# Designing a minibinder against a MarR family regulator

## The starting design and how it sits

The target is a MarR family winged helix-turn-helix transcriptional regulator from Leuconostoc pseudomesenteroides, possibly one domain of the full protein.

Target sequence: MATQNGNLIRQLIRVIDLKGQRLLSEQLKTTALTQQQLLTIQFIHHRPGIIQQDLVLALKRRAATISVALKTLENADLITRTVPDDNTRNKQLFLTQKGRLIAEQLDKAQQVVSEQLISNLSKSDQQDLISLLEKIK

Starting design: MKESFKEVLEKFKKLAKKFLESLPEMTFEEAYEIGQAFKIAFKKAAEEALEENLGSPDFDIYFQEFEDFLDEFEEAFLEKLFEKEKAENQ

Predicted starting complex, target first:
């Protein structure tokens, strides 16, 4: 039997994650960027020089979706692509200074959302929840 | 009084179609603002409707439909924004 508790826990995690995504979108609505674009910026921020192929694998999205997001970010002067000498498929991705400022806004917004999500939990409950989630990850 | 998930999804599919059809007549800034507001409103309405289905087998089906539609919308939205940006730069 897949337990009813196992299904309910999995479904609760999805709803909590959706709420977090919505709250983050609300925090960042003034950035003029889509959620896919913000995630792409965040990933490049933490791994400067990542090649496009590896970014597609890391984000686990369709390659066409990532390619469009990268073109829009490049046109907005938020990223640059650097072609290594003779490797045309492996453009390296970097944030511009403008892109880094948006990544910093995203980091701050994620902190605010994270605090909102747990605001009804005591520190003891937070630690217990973390411990339980570690057991099922 | 609360909308079912299927009612939410159908309402937002109709809104998305009208928005995307009207997008070429908008400025880049108008299109961007409306598209962002659309996604926020959809996520909020979907969150409420999905919560009504916690514990139900239908939840997983509806969550997949939510993700599929959001991905589909974002892809179309980004494509149209890119086309509009190109046209404004020519």
């Amino acid at each position: 039997m897949a337990t009813q508790n196992g299904n309910l826990i999995r479904q609760l995690i999805r709803v909590i994650d959706l709420k977090g995504q919505r709250l983050l979108s609300e925090q960042l609505k003034t950035t003029a960027l889509t959620q896919q674009q913000l995630l792409t910026i965040q990933f490049i921020h933490h791994r400067p020089g990542i090649i496009q192929q590896d970014l597609v694998l890391a984000l686990k999205r369709r390659a066409a979706t990532i390619s469009v997001a990268l073109k829009t970010l490049e046109n907005a002067d938020l990223i640059t692509r650097t072609v290594p000498d003779d490797n045309t498929r492996n453009k390296q991705l970097f944030l511009t200074q403008k892109g880094r400022l948006i990544a910093e806004q995203l980091d701050k917004a994620q902190q605010v959302v994270s605090e909102q999500l747990i605001s009804n939990l005591s520190k003891s409950d937070q630690q217990d929840l973390i411990s339980l989630l570690e057991k099922i990850k | 009084m609360k909308e079912s998930f299927k009612e939410v999804l159908e309402k937002f599919k109709k809104l998305a179609k009208k928005f995307l059809e009207s997008l070429p007549e908008m400025t880049f800034e108008e299109a961007y603002e409306i598209g962002q507001a659309f996604k926020i409103a959809f996520k909020k309405a979907a969150e409420e409707a999905l919560e009504e289905n916690l514990g139900s087998p239908d939840f997983d089906i509806y969550f997949q439909e939510f993700e599929d539609f959001l991905d589909e919308f974002e892809e179309a939205f980004l494509e149209k924004l890119f086309e509009k940006e190109k046209a404004e730069n020519q």

This 90-residue binder meets the target through helix 2, helix 3 and the loop between them. At one end, binder Leu54, Phe59, Phe63 and Phe66 cover the target helix from Leu8 to Leu18. Binder helix 2 follows that helix onward, with Glu47 paired to target Arg22, until Tyr32 reaches target Ala32 and Leu33. The later turns of binder helix 3 pass target Thr34 and Arg62 and bring Phe82 against target Lys71 and Thr72.

Structures and outcomes here are all computed, so each verdict comes from a prediction and none from an experiment. Each mutant carries one or more swaps in the binder and is built on, and compared with, the current lead: the best design up to that point.

## From the target's first helix to the turn at Thr34

The mutant p.Phe59Tyr is disfavored by the calculation. Phe59, early in binder helix 3, rests against target Gln11, Arg14 and Val15, whereas with tyrosine the binder cannot be placed with confidence. The added hydroxyl may be hard to accommodate in a snug, partly nonpolar site, though no reliable structure confirms this.

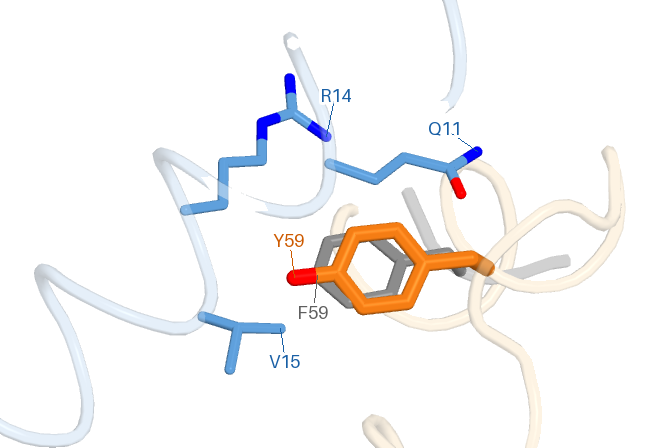
Binder p.Phe59Tyr beside target Gln11, Arg14 and Val15, with the old side chain in gray, the new one in orange and target residues in blue. Throughout, dashed lines are the polar contacts of just the one model drawn; only those that persist from model to model count as bonds in the text.

With p.Lys39Asn, in helix 2, the result is a large predicted gain. The lysine only grazes target Thr34 and Gln35, and the asparagine is just as lightly engaged with Ser25 and Gln35. Elsewhere, binder Tyr32 gains a hydrogen bond to the backbone of target Lys29, Ile40 meets the same lysine, and Phe63 reaches target Leu18. Position 39's own contacts do not explain the effect, but a shorter, uncharged side chain may let the helix settle closer to this basic surface. The mutant becomes the current lead.

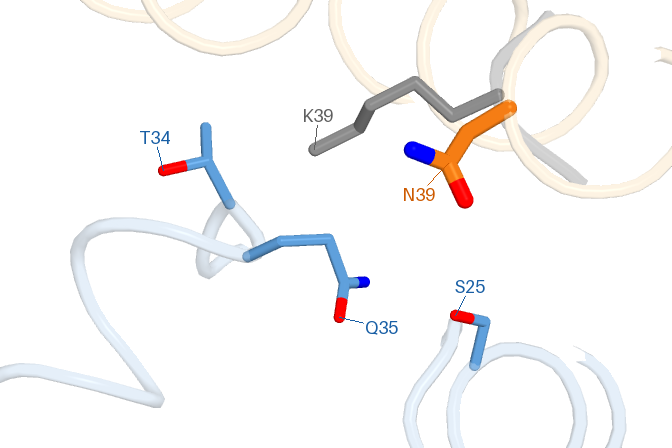
Binder p.Lys39Asn with target Ser25, Thr34 and Gln35.

The double mutant p.Glu74Pro/p.Glu79Lys gives a large predicted loss. In the current lead, these helix 3 glutamates lie against target Gln35 and form a salt bridge with target Arg62, respectively; the mutant yields no trustworthy binding arrangement. Proline tends to break a helix and lysine would face a like charge, so either swap could be responsible.

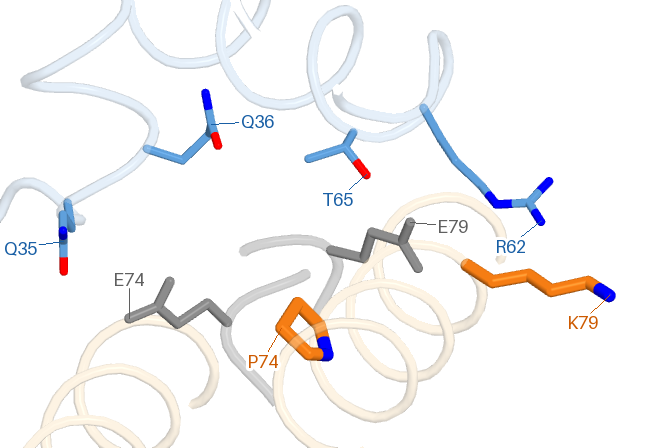
Binder p.Glu74Pro/p.Glu79Lys near target Gln35, Gln36, Arg62 and Thr65.

The calculation disfavors p.Glu47Ala. This helix 2 glutamate stretches across target Leu18 and Lys19 and pairs with Arg22, while alanine retains only Leu18. Some contacts appear elsewhere, but binder Tyr32 also loses hydrogen bonds to the target backbone. The site probably benefits from both the reach and the negative charge of glutamate.

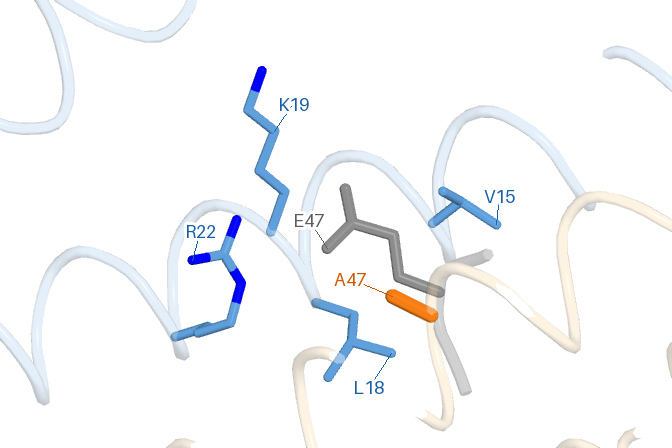
Binder p.Glu47Ala facing target Val15, Leu18, Lys19 and Arg22.

Combining p.Tyr32Pro/p.Glu74Tyr is strongly disfavored by the calculation. Tyr32 in helix 2 hydrogen-bonds to the backbone of target Lys29, Ala32 and Leu33, and proline keeps only a nonpolar contact with Ala32. At position 74, tyrosine trades target Gln35 for Thr34, Gln36 and Thr65, including a hydrogen bond to Thr34, while nearby binder Leu78 leaves target Gln37 and Ala69. Lost hydrogen bonds, helix strain and crowding are all plausible causes, and this mutant cannot separate them.

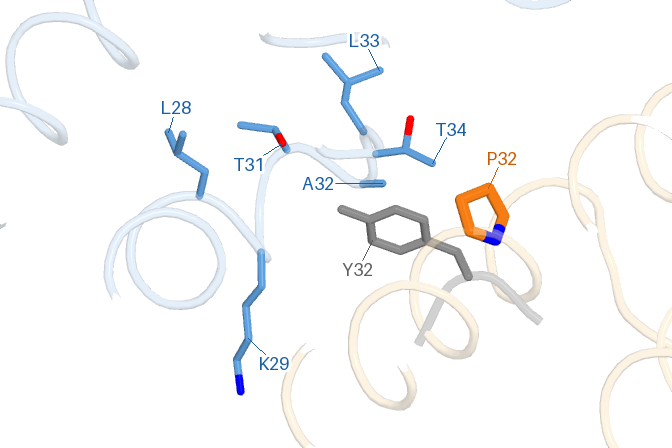
Binder p.Tyr32Pro beside target Leu28, Lys29 and Thr31 through Thr34.

## The target's Arg61–Arg62 loop and other sites along the helices

Shortening a helix 3 acid with p.Glu75Asp brings a predicted gain. Glutamate pairs with target Arg62 and touches Thr65. Aspartate keeps both, adds a salt bridge to Arg61 and hydrogen-bonds to Thr65, and binder Asp71 now engages Arg61 too. With one methylene fewer, the carboxylate seems better positioned among these polar groups. This swap is carried forward into the current lead.

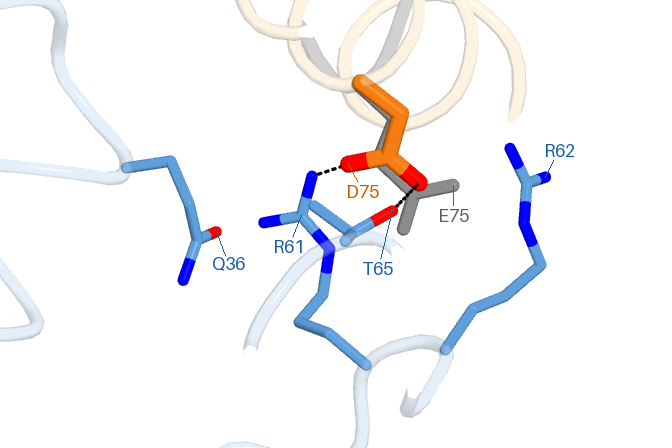
Binder p.Glu75Asp among target Gln36, Arg61, Arg62 and Thr65.

The mutant p.Gln36Glu is neutral in the calculation. Binder Gln36, in helix 2, only brushes target Lys29 and Leu33 through Gln35, and glutamate forms a hydrogen bond with Gln35. The new bond may merely offset the cost of taking a charge out of water. The current lead stands.

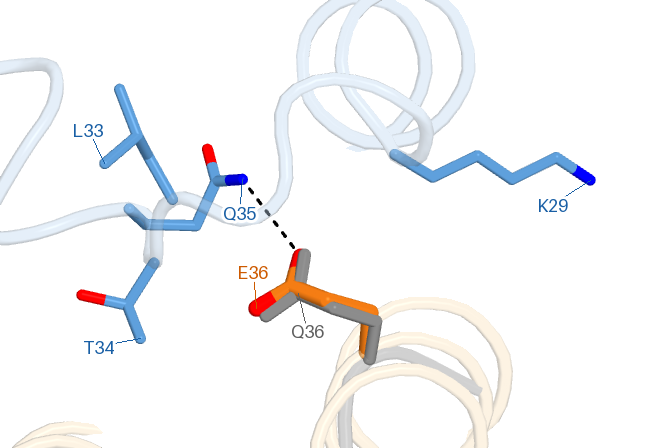
Binder p.Gln36Glu near target Lys29, Leu33, Thr34 and Gln35.

For p.Phe63Tyr, the prediction is essentially unchanged. The helix 3 phenylalanine lies against target Arg14 and Leu18; tyrosine keeps only Arg14, and binder Asp60 and Glu67 lose their salt bridges to that arginine. The contacts do not explain why these losses cost so little. The swap is not retained.

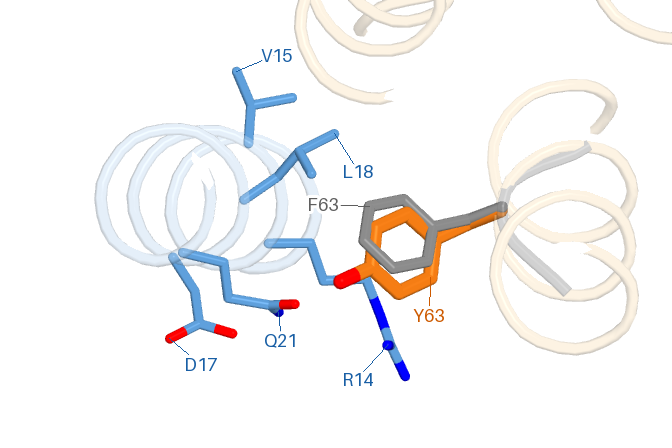
Binder p.Phe63Tyr with target Arg14, Val15, Asp17, Leu18 and Gln21.

Late in helix 3, p.Phe82Leu produces a predicted loss. The phenyl ring spans target Val68, Lys71 and Thr72, and leucine no longer reaches Thr72. Both side chains are hydrophobic, which suggests that the breadth of the ring matters here.

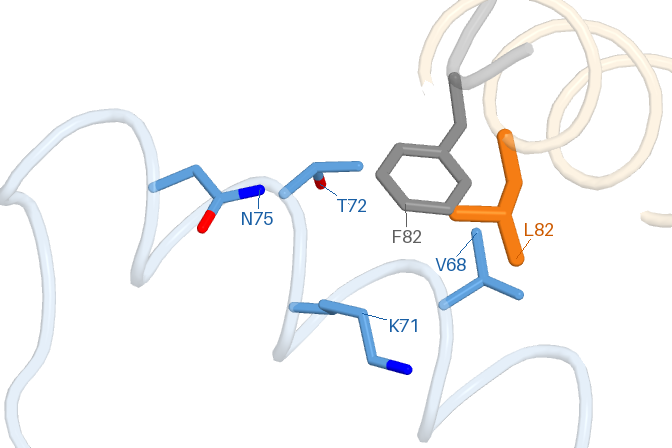
Binder p.Phe82Leu against target Val68, Lys71, Thr72 and Asn75.

## The margins of the interface

The helix 2 pair p.Glu33Lys/p.Leu50Met is favored by the calculation. Position 33 makes no lasting contact with the target as either residue, and position 50 shifts from a glancing touch on target Leu18 to one on Val15. Elsewhere, binder Gln36 and Glu74 gain hydrogen bonds to the backbone of target Lys29 and Gln35, respectively. The benefit may come from a small adjustment in how the helices sit, and neither swap can be credited alone. Both join the current lead.

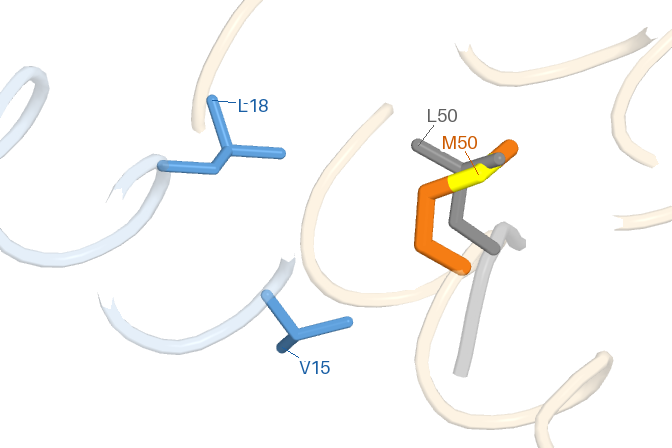
Binder p.Leu50Met near target Val15 and Leu18.

A predicted loss follows from p.Glu83Ala. Neither side chain at this helix 3 position holds on to the target. Far away, binder Gln36 gives up its hydrogen bonds to the backbone of target Lys29 and Leu33, and Tyr32 bonds to that stretch instead. Local contacts offer no explanation, though removing an acid could reduce long-range attraction to the basic target surface.

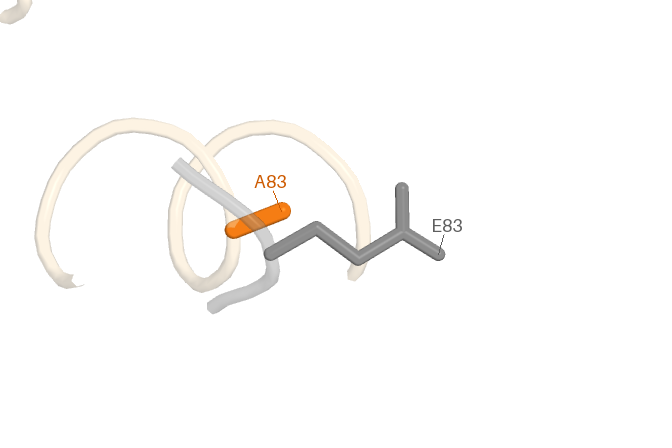
Binder p.Glu83Ala, with no target residue close enough to be drawn.

The calculation strongly disfavors p.Phe82Ile. Isoleucine keeps target Val68 and Thr72 but drops Lys71, and binder Gln36 and Asn39 lose hydrogen bonds in helix 2. Like leucine, it covers only part of the patch spanned by the ring. Its branch close to the backbone may also fit the helix less comfortably, which could account for the larger penalty.

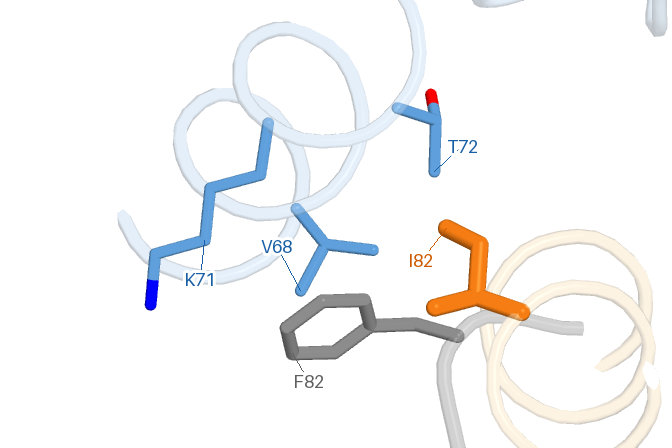
Binder p.Phe82Ile against target Val68, Lys71 and Thr72.

## Around the target's Thr65 and Leu33

Restoring the original residue with p.Asp75Glu causes a large predicted loss. The salt bridges to target Arg61 and Arg62 and the hydrogen bond to Thr65 disappear, leaving only simple contact with Thr65. Binder Gln36 and Asn39 also lose hydrogen bonds. The charge is the same, so side-chain length is the likely cause, as in the earlier forward swap, although the difference is larger in this background.

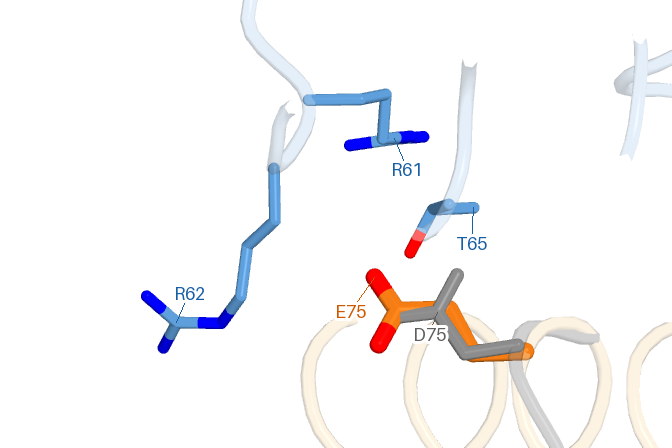
Binder p.Asp75Glu with target Arg61, Arg62 and Thr65.

The mutant p.Leu78Trp is heavily disfavored by the calculation. Leu78 in helix 3 nestles among target Gln36, Gln37, Val68 and Ala69. Tryptophan leaves all of them and lies against Thr34 and Thr65, while some helix 2 hydrogen bonds are lost and others form. The indole appears too bulky for the recess that leucine fills.

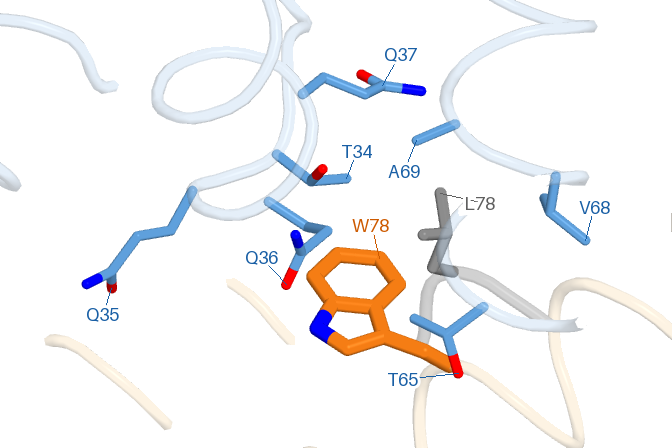
Binder p.Leu78Trp near target Thr34 through Gln37, Thr65, Val68 and Ala69.

For p.Asp75Tyr, the outcome is a large predicted loss. Tyrosine lies across target Ala64, Thr65 and Val68, but gives up aspartate's pairing with Arg61 and Arg62 and its hydrogen bond to Thr65. Binder Asp71 picks up Arg62, evidently without making up the difference. Taken with the glutamate results, this suggests that the site needs a negative charge held close to the binder backbone.

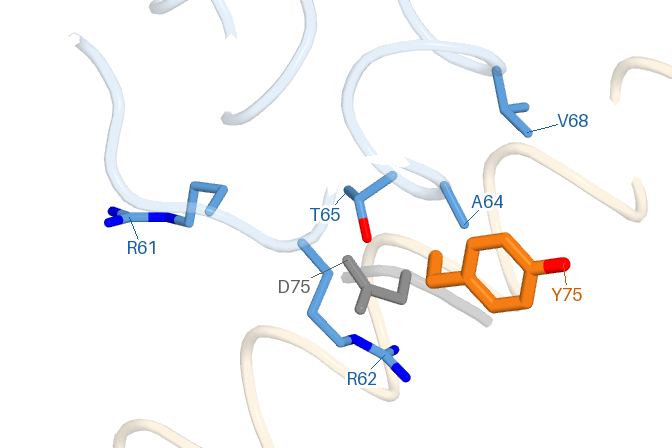
Binder p.Asp75Tyr among target Arg61, Arg62, Ala64, Thr65 and Val68.

Trimming a helix 2 side chain with p.Gln36Ala makes no appreciable predicted difference. In the current lead, binder Gln36 touches target Lys29 and hydrogen-bonds to the backbone of Lys29 and Leu33, whereas alanine has no persistent contact. Binder Tyr32 takes over at Lys29 and bonds to the backbone of target Ala32, which may compensate. Position 36 thus tolerates both alanine and glutamate, and the current lead keeps its glutamine.

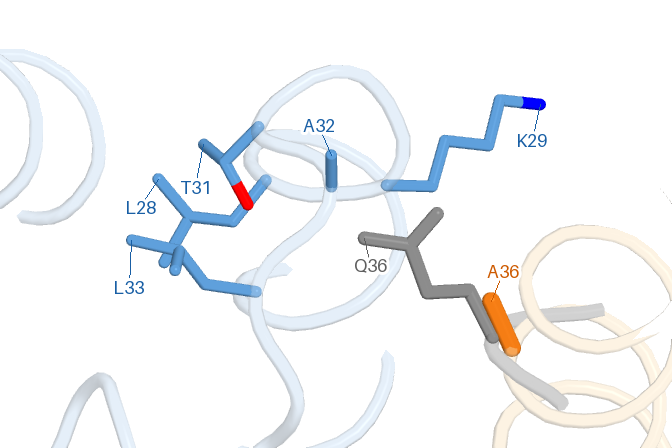
Binder p.Gln36Ala beside target Leu28, Lys29, Thr31, Ala32 and Leu33.

## The assembled interface

The best design overall is p.Glu33Lys/p.Lys39Asn/p.Leu50Met/p.Glu75Asp, a large predicted gain over the start, with a confidently modelled interface. In it, binder Asn39 hydrogen-bonds to target Ser25 and Gln35.

Final design: MKESFKEVLEKFKKLAKKFLESLPEMTFEEAYKIGQAFNIAFKKAAEEAMEENLGSPDFDIYFQEFEDFLDEFEDAFLEKLFEKEKAENQ

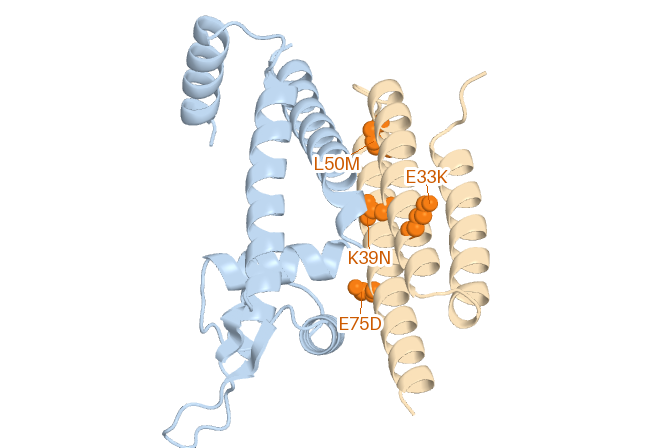
The whole final complex, with the target in pale blue, the binder in pale orange and the side chains that differ from the start as orange spheres.

## What this target wants from a binder

The predictions favor well-placed acids opposite the target's arginines. The clearest case is binder Asp75, short enough to engage target Arg61, Arg62 and Thr65 together. Binder Glu47 serves target Arg22, and in the final model Asp60, Glu67, Asp71 and Glu79 extend the pattern, though none is tested alone.

They also favor hydrophobic side chains matched to each patch: binder Phe59 against target Gln11, Arg14 and Val15, Leu78 in the recess by target Gln37 and Ala69, and Phe82 across target Val68, Lys71 and Thr72. At binder position 39, small, neutral asparagine is much preferred to lysine. Lys33 and Met50 are supported only as a pair, while positions 36 and 63 tolerate the alternatives tried.

The calculation argues against a longer or aromatic residue at binder position 75, tryptophan at 78, leucine or isoleucine at 82, tyrosine at 59, and alanine at 47 or even at the noncontacting 83. Proline in the contact helices also looks risky, although both mutants containing it carry a second swap.